Designing a minibinder against MoaE

The target is the molybdopterin guanine dinucleotide biosynthesis protein MoaE from Euryarchaeota, or possibly one domain of it.

Target sequence: MIKIQKENFSIDEELKKIKNDKCGASVIFLGTVKSEMNGKKVMKLELDAYVEMAEKKLHEIEIDAKKKYSIVESSIIHRYGELCVGDSIVLIIVKSIDRTKSFEAAKYILERLKEEAPLFKKEYMEDKVFWHGGI

Starting minibinder, 67 residues: QDKLREAANYIGNKQIKDFMQYILDEGNEEALIYSYELFQEMKDNVDEPMRKSILLFLALAEIIMAQ

Backbone model:
Amino acid sequence: MIKIQKENFSIDEELKKIKNDKCGASVIFLGTVKSEMNGKKVMKLELDAYVEMAEKKLHEIEIDAKKKYSIVESSIIHRYGELCVGDSIVLIIVKSIDRTKSFEAAKYILERLKEEAPLFKKEYMEDKVFWHGGI
Amino acid sequence: QDKLREAANYIGNKQIKDFMQYILDEGNEEALIYSYELFQEMKDNVDEPMRKSILLFLALAEIIMAQ
């Protein structure tokens, strides 16, 4: 399941949506807004997304991860818009029979997401604004 | 079209390159306008490798808009 959204999410609710009693392993990755970057205070963060394209890319990543690591269930939720320090940004849930493959799949999804997702990050630091490609 | 796709392969940043290729594949004018405005804002506020990628993107986008 893929979502690109402005709204916050609930880890408990998302886990319930993809419950599978055959899966003995769940890996959860939560990304949050850090308070510092390169030694400077981050004041806030804005993420720009063209939602249709971002959803298509994340769907491709999910399909490839499911094939490569034999994942049973997965959820990838990425926020966009204005975020404050400590806010949740991204949730990756992977469920499978095998805990090692679940960890590997979660790492694979995160790395491809950072490299390929068309999400552009604007950081408002103490005295300047800076853009990044990727997350 | 083929020349635009070939030129887009020289975009160094993968997300920016993929965005141009998405626009070319879909023929999506809304995506073109959105990304043009976004990258115009970004070009003066990024590191040099990303700025080079944005400038190439913007040049290709302008060619598309002129057609």

The site on the target offers the aromatic and hydrophobic side chains of Y50, M53, F120 and W131, along with acidic D48, E52, E115 and E116 and basic K56, K57 and K122. The binder meets it mainly with its second and third helices. Every structure and outcome here comes from comparing computer predictions, with nothing measured. Mutations are always in the binder, and each design is built from the best design so far.

1. Following N28V, how does the binder compare with the starting design? It is predicted to bind far worse. In the binder's loop between helices 2 and 3, N28 hydrogen bonds to target Y50. A valine side chain cannot make that bond, and its branched shape may also suit the turn poorly. Both explanations are inferences, since the variant cannot be placed reliably on the target. N28 stays.

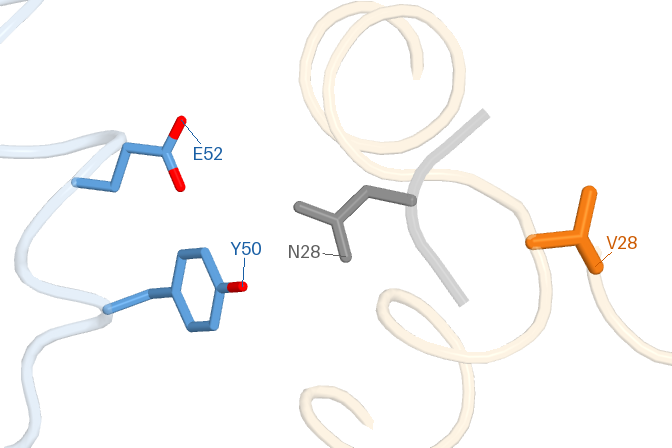
N28V laid onto the earlier design's pose near target Y50 and E52, with the old side chain gray, the new one orange and target residues blue. Throughout, dashed lines are the polar contacts of just the one model drawn; a bond that most other predictions lack is treated as absent in the text.

2. Does M42F make the binder less effective at binding the target? Yes, far less effective in the prediction. M42, in helix 3, rests against target F120 and W131. Methionine can bend to fit between rings, whereas rigid phenylalanine may be too bulky for the space. No dependable complex emerges to confirm this, and the mutation is dropped.

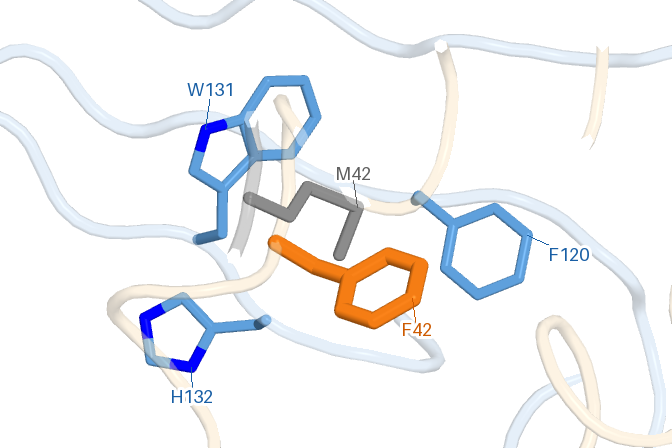
M42F laid onto the earlier design's pose, with target F120, W131 and H132.

3. Is the E30K+S35Q design predicted to bind more strongly? No, it appears to bind more weakly. Both positions lie in helix 3. Residue 30 only grazes target Y50 before and after, while Q35 brushes target Y50 and F120 where serine had no lasting contact. Elsewhere, binder F19 trades target F120 for P118, and binder Y22 loses target Y50. That rearrangement may be the cost, and the pair is set aside.

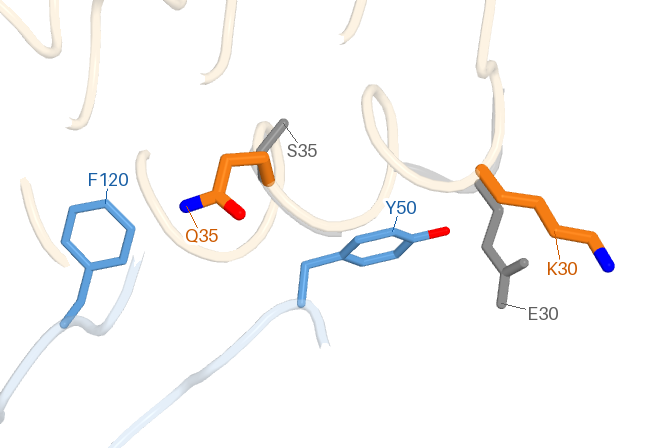
E30K+S35Q with target Y50 and F120.

4. After Y22M+A31V, how does binding compare with the best design so far? It is computed to be far worse. Y22 in helix 2 lies against target Y50 and M53, and A31 in helix 3 also touches Y50. Losing a ring could remove useful packing, and valine could crowd a spot that alanine fits. The variant's position on the target is uncertain, so neither idea can be checked, and neither mutation is kept.

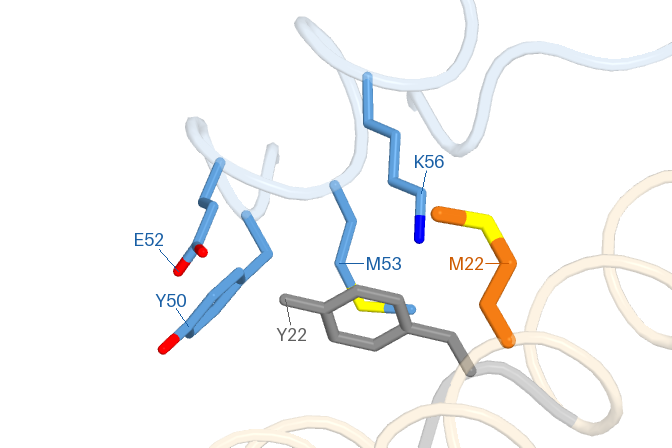
Y22M with target Y50, E52, M53 and K56.

5. Does L38Y+F39D render the binder less effective? Yes, predicted binding falls sharply. These helix 3 neighbors both contact target F120, and L38 also reaches target D48 and W131. The variant has no trustworthy bound structure, but chemistry suggests that tyrosine needs more room than leucine and that aspartate is costly to bury against a ring. The starting design stands.

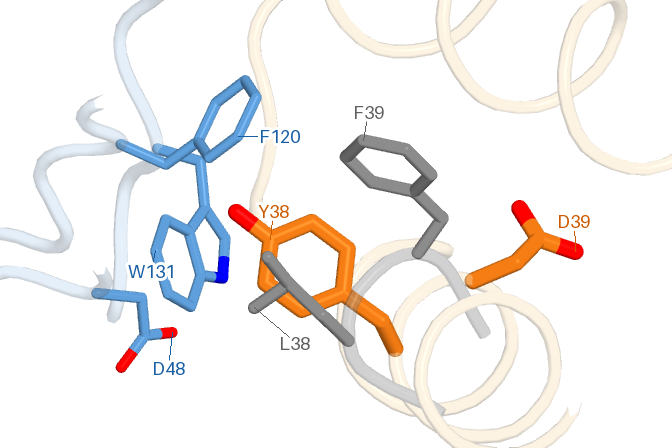
L38Y+F39D with target D48, F120 and W131.

6. Is K14Y+Y34F expected to strengthen binding? No, it appears to weaken it greatly. K14 in helix 2 lies against target E116, while Y34 in helix 3 hydrogen bonds to target D48 and the backbone of A49, and leans on A49 and Y50. The pair removes a positive charge beside an acidic patch along with a bonding hydroxyl. Either loss could explain why no convincing complex forms, and both mutations are discarded.

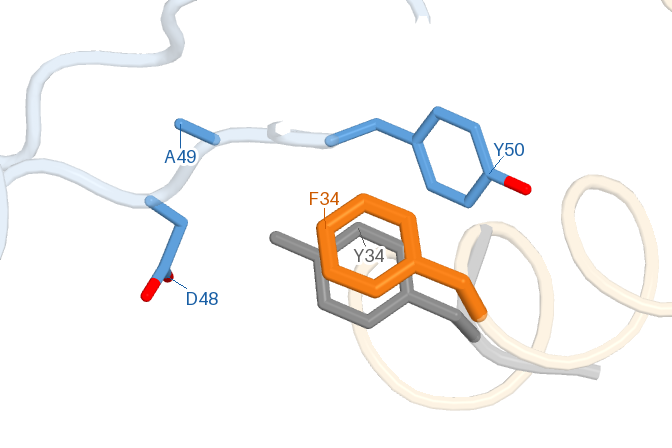
Y34F with target D48, A49 and Y50.

7. With Y22T+Y34F, how does the binder compare with the best design so far? It is modelled to bind worse. T22 keeps target M53 but loses Y50. F34 still rests on target A49 and Y50, but without a hydroxyl it gives up the hydrogen bonds to D48 and A49. Binder Q15 also shifts its bonding from the backbone of target K114 and E115 to that of G134. Either tyrosine may matter, and both stay.

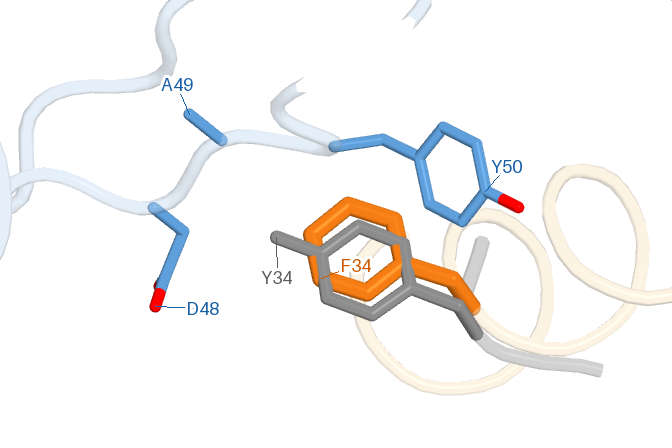
Y34F beside target D48, A49 and Y50.

8. Does F19S+E30K make the binder less effective? No, it is predicted to be more effective. F19 in helix 2 touches target Y50, M53 and F120, whereas the small serine touches only M53. Meanwhile K30 settles against target Y50, binder Q15 against target A117, and binder D18 against target K57, although some contacts made by binder Q15 and Y22 disappear. Removing the ring may let the helices seat better, but this pair alone cannot assign the credit. Both mutations are carried forward.

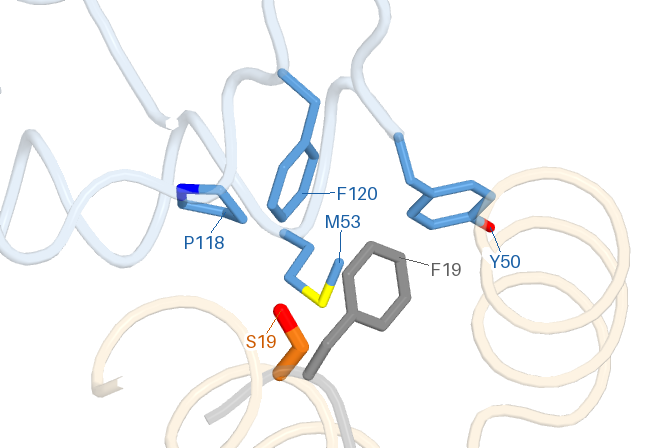
F19S with target Y50, M53, P118 and F120.

9. Is the N28D+S35Q design predicted to bind more strongly? Yes, it appears to. In the best design so far, N28 only skims target Y50 and E52. D28 lies against Y50 and hydrogen bonds to it, as suits a carboxylate facing a tyrosine hydroxyl, despite the like charge of E52 nearby. The longer Q35 packs against target M53, which serine scarcely reached. Both are kept. S35Q was also part of a losing pair in design 3, so its value may depend on its neighbors.

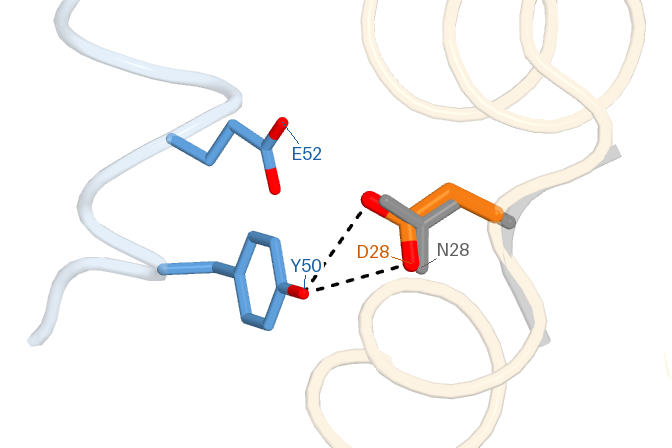
N28D with target Y50 and E52.

10. Following E26R, how does binding compare with the best design so far? It is predicted to be worse. E26, at the end of helix 2, forms a salt bridge with target K56. Arginine puts a positive charge beside that lysine and hardly contacts it. The lost attraction is the likely cause, and E26 stays.

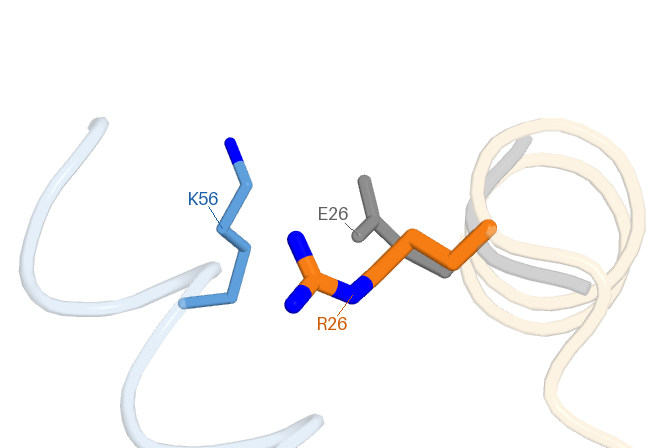
E26R with target K56.

11. Does Y22W+E41R leave the binder less effective? Yes, its computed binding is weaker. W22 adds target E52 to the tyrosine's contacts with M53 and K56. In helix 3, E41 forms a salt bridge with target K122, whereas R41 pairs with target D48. Binder Q15 also moves its backbone bonding from target A117 to K114 and E115. The new contacts apparently do not repay what is disturbed, and the pair is dropped.

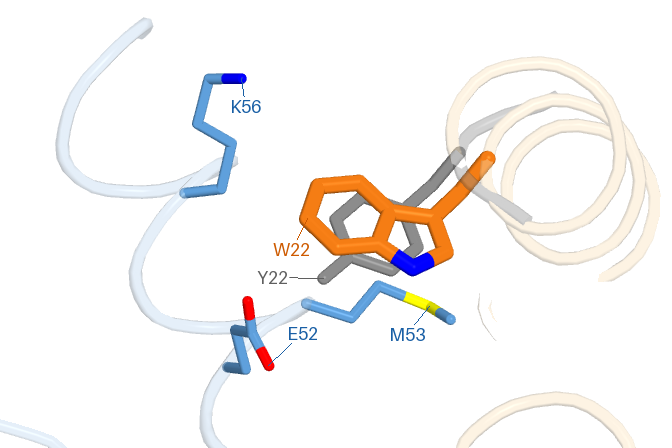
Y22W with target E52, M53 and K56.

12. Is K30W+E41Y expected to give tighter binding? No, binding appears far weaker. The mutations replace K30, which lies along target Y50, and E41, the partner of target K122, with large aromatic residues. Tyrosine cannot form that salt bridge, and either ring might obstruct helix 3. Without a reliable placement of the variant the cause remains open, and neither is retained.

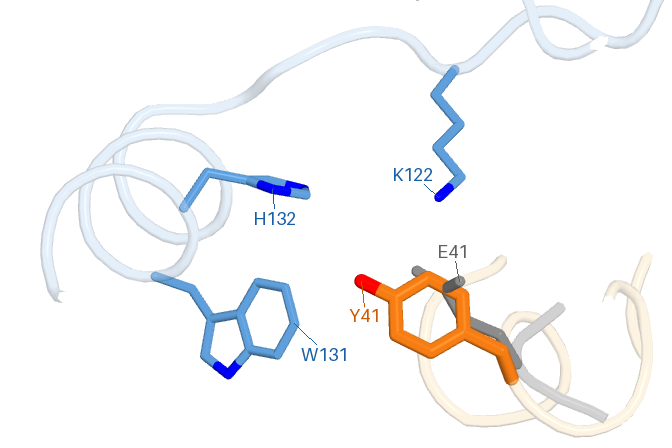
E41Y with target K122, W131 and H132.

13. After A31I, how does the binder compare with the best design so far? It is predicted to bind far worse. Isoleucine keeps alanine's contact with target Y50 and adds M53, but binder D28 loses both its hydrogen bond and its packing with Y50. Binder Q15 also loses its bond to the backbone of target L119. The larger side chain probably acts as a wedge, which would also fit the result with valine in design 4. A31 stays.

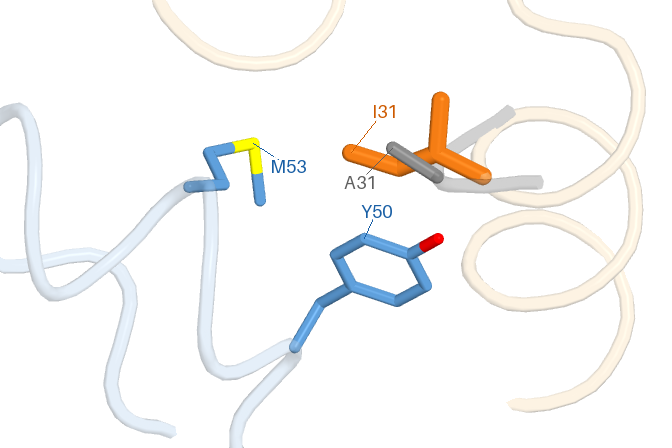
A31I with target Y50 and M53.

14. Does G27K+K30E make the binder less effective? No, it is about equally effective in the prediction. Loop position 27 has no lasting target contact as either glycine or lysine, and E30 rests on target Y50 as K30 does. This suggests that the charge at position 30 matters little here. With no clear gain, the best design so far is unchanged.

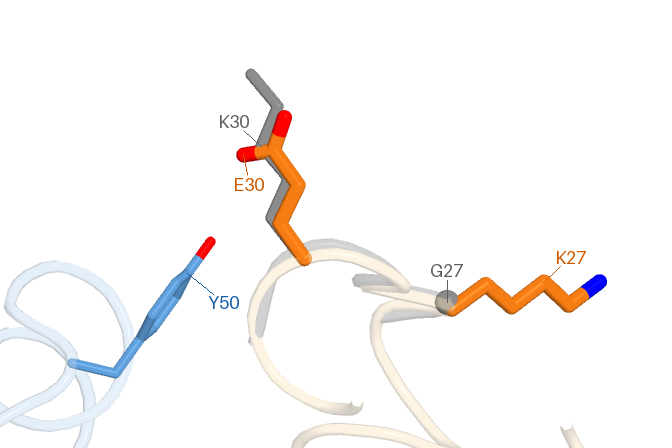
G27K+K30E with target Y50.

15. Is the Y34L+L38F design predicted to bind more strongly? No, it appears to bind much more weakly. Leucine at 34 cannot supply the tyrosine's hydrogen bonds to target D48 and A49. Phenylalanine at 38 may overfill the space among target D48, F120 and W131, as tyrosine may in design 5. The modelled complex is too uncertain to show either effect, and both mutations are rejected.

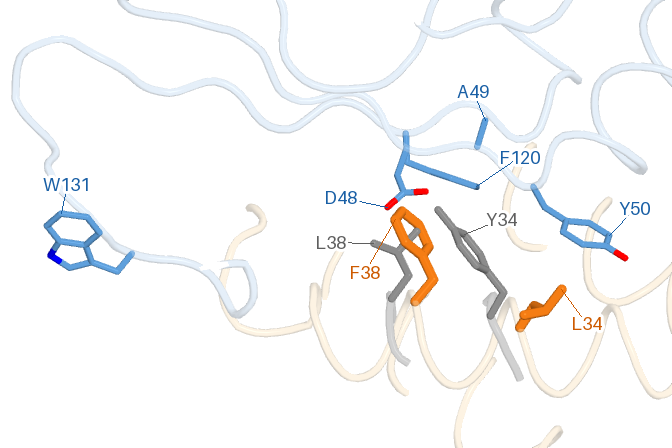
Y34L+L38F with target D48, A49, Y50, F120 and W131.

16. Following D18N, how does the binder compare with the best design so far? It is predicted to bind better. D18 in helix 2 forms a salt bridge with target K57 but sits near the negative target E116. Neutral asparagine stays against K57 and hydrogen bonds to the backbone of E116. Binder K14 also gains a salt bridge with target E115, and binder E41 meets target W131. Turning a repulsion into a hydrogen bond seems worth more than the lost charge pair, and D18N is carried forward.

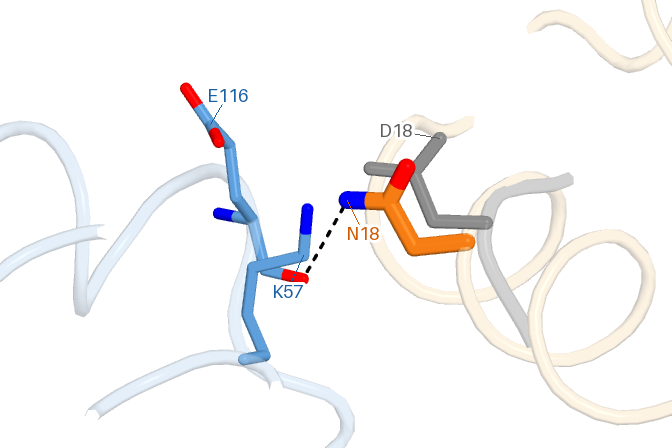
D18N with target K57 and E116.

17. Does S19Y+Y34K render the binder less effective? Yes, far less so by computation. S19 touches target M53, while Y34 hydrogen bonds to target D48 and lies across D48, A49 and Y50. The pair returns bulk to position 19 and takes the flat ring from position 34. Lysine could in principle pair with D48, but no credible bound arrangement appears. Either mutation may be responsible, and neither is kept.

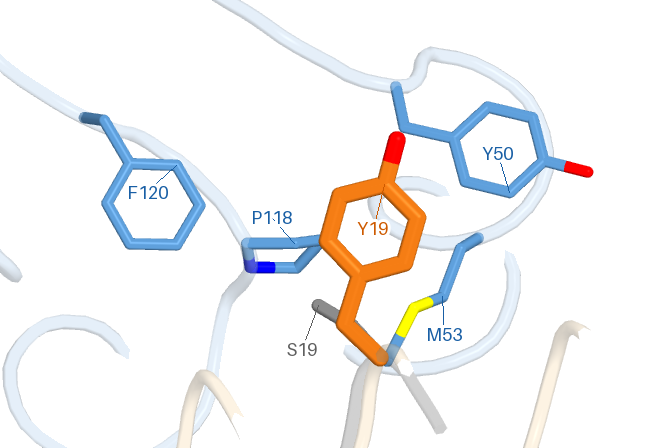
S19Y with target Y50, M53, P118 and F120.

18. Is S19F expected to strengthen binding? No, it appears to weaken it greatly. Phenylalanine reaches target Y50 and P118 as well as M53, yet binder N18, K30 and Y34 lose their packing against target K57, Y50 and A49, respectively. This single mutation supports the idea that a ring at 19 props the interface apart, in keeping with designs 8 and 17. S19 stays.

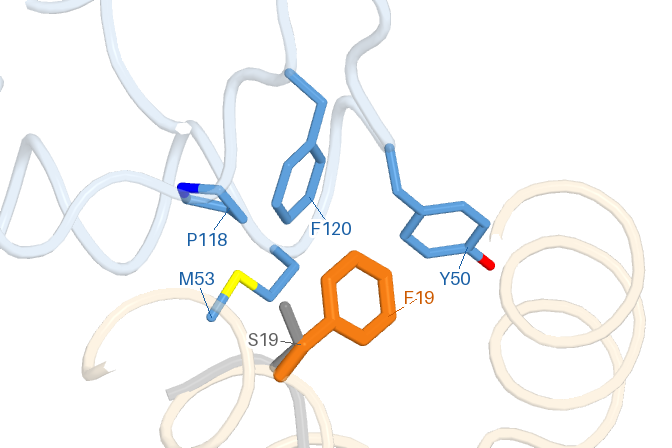
S19F with target Y50, M53, P118 and F120.

The best design overall is design 16, which carries D18N+F19S+N28D+E30K+S35Q. It is predicted to bind far better than the starting design, and its interface is modelled with confidence.

Final sequence: QDKLREAANYIGNKQIKNSMQYILDEGDEKALIYQYELFQEMKDNVDEPMRKSILLFLALAEIIMAQ

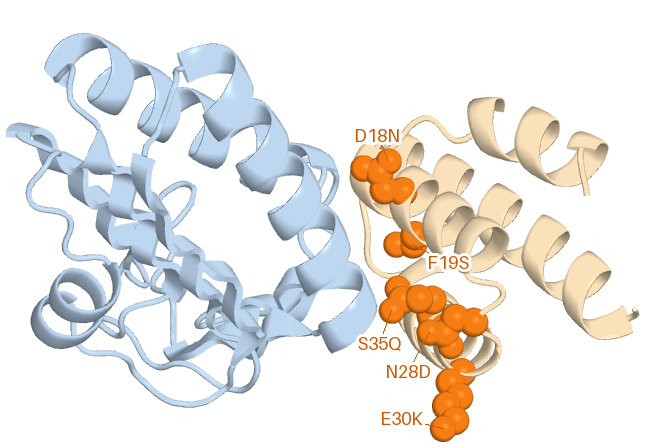
The whole final complex, with the target pale blue, the binder pale orange and the side chains that differ from the start as orange spheres.

Around target F120 and W131, the predictions favor a hydrophobic face made of binder I16, L38, F39, M42, V46 and M50, with flexible methionine preferred to phenylalanine at 42. Around target Y50 and M53, they favor small residues at binder positions 19 and 31, alongside a hydrogen bond acceptor at 28, glutamine at 35 and tyrosines at 22 and 34. The evidence for positions 22, 34, 35, 38, 39 and 41 comes only from paired mutations, so it is less direct.

Among the polar contacts, the favored design matches binder E26 with target K56, binder E41 with target K122, and binder K14 with target E115. The neutral amides of binder Q15 and N18 bond to the target's backbone, while binder positions 27 and 30 appear tolerant of a change in charge. The predictions argue against reversing the matched charges, stripping the hydrogen bonding groups from 28 or 34, and adding bulk at 19, 31 or 42. Against this target, a larger side chain can gain contacts of its own while costing its neighbors theirs.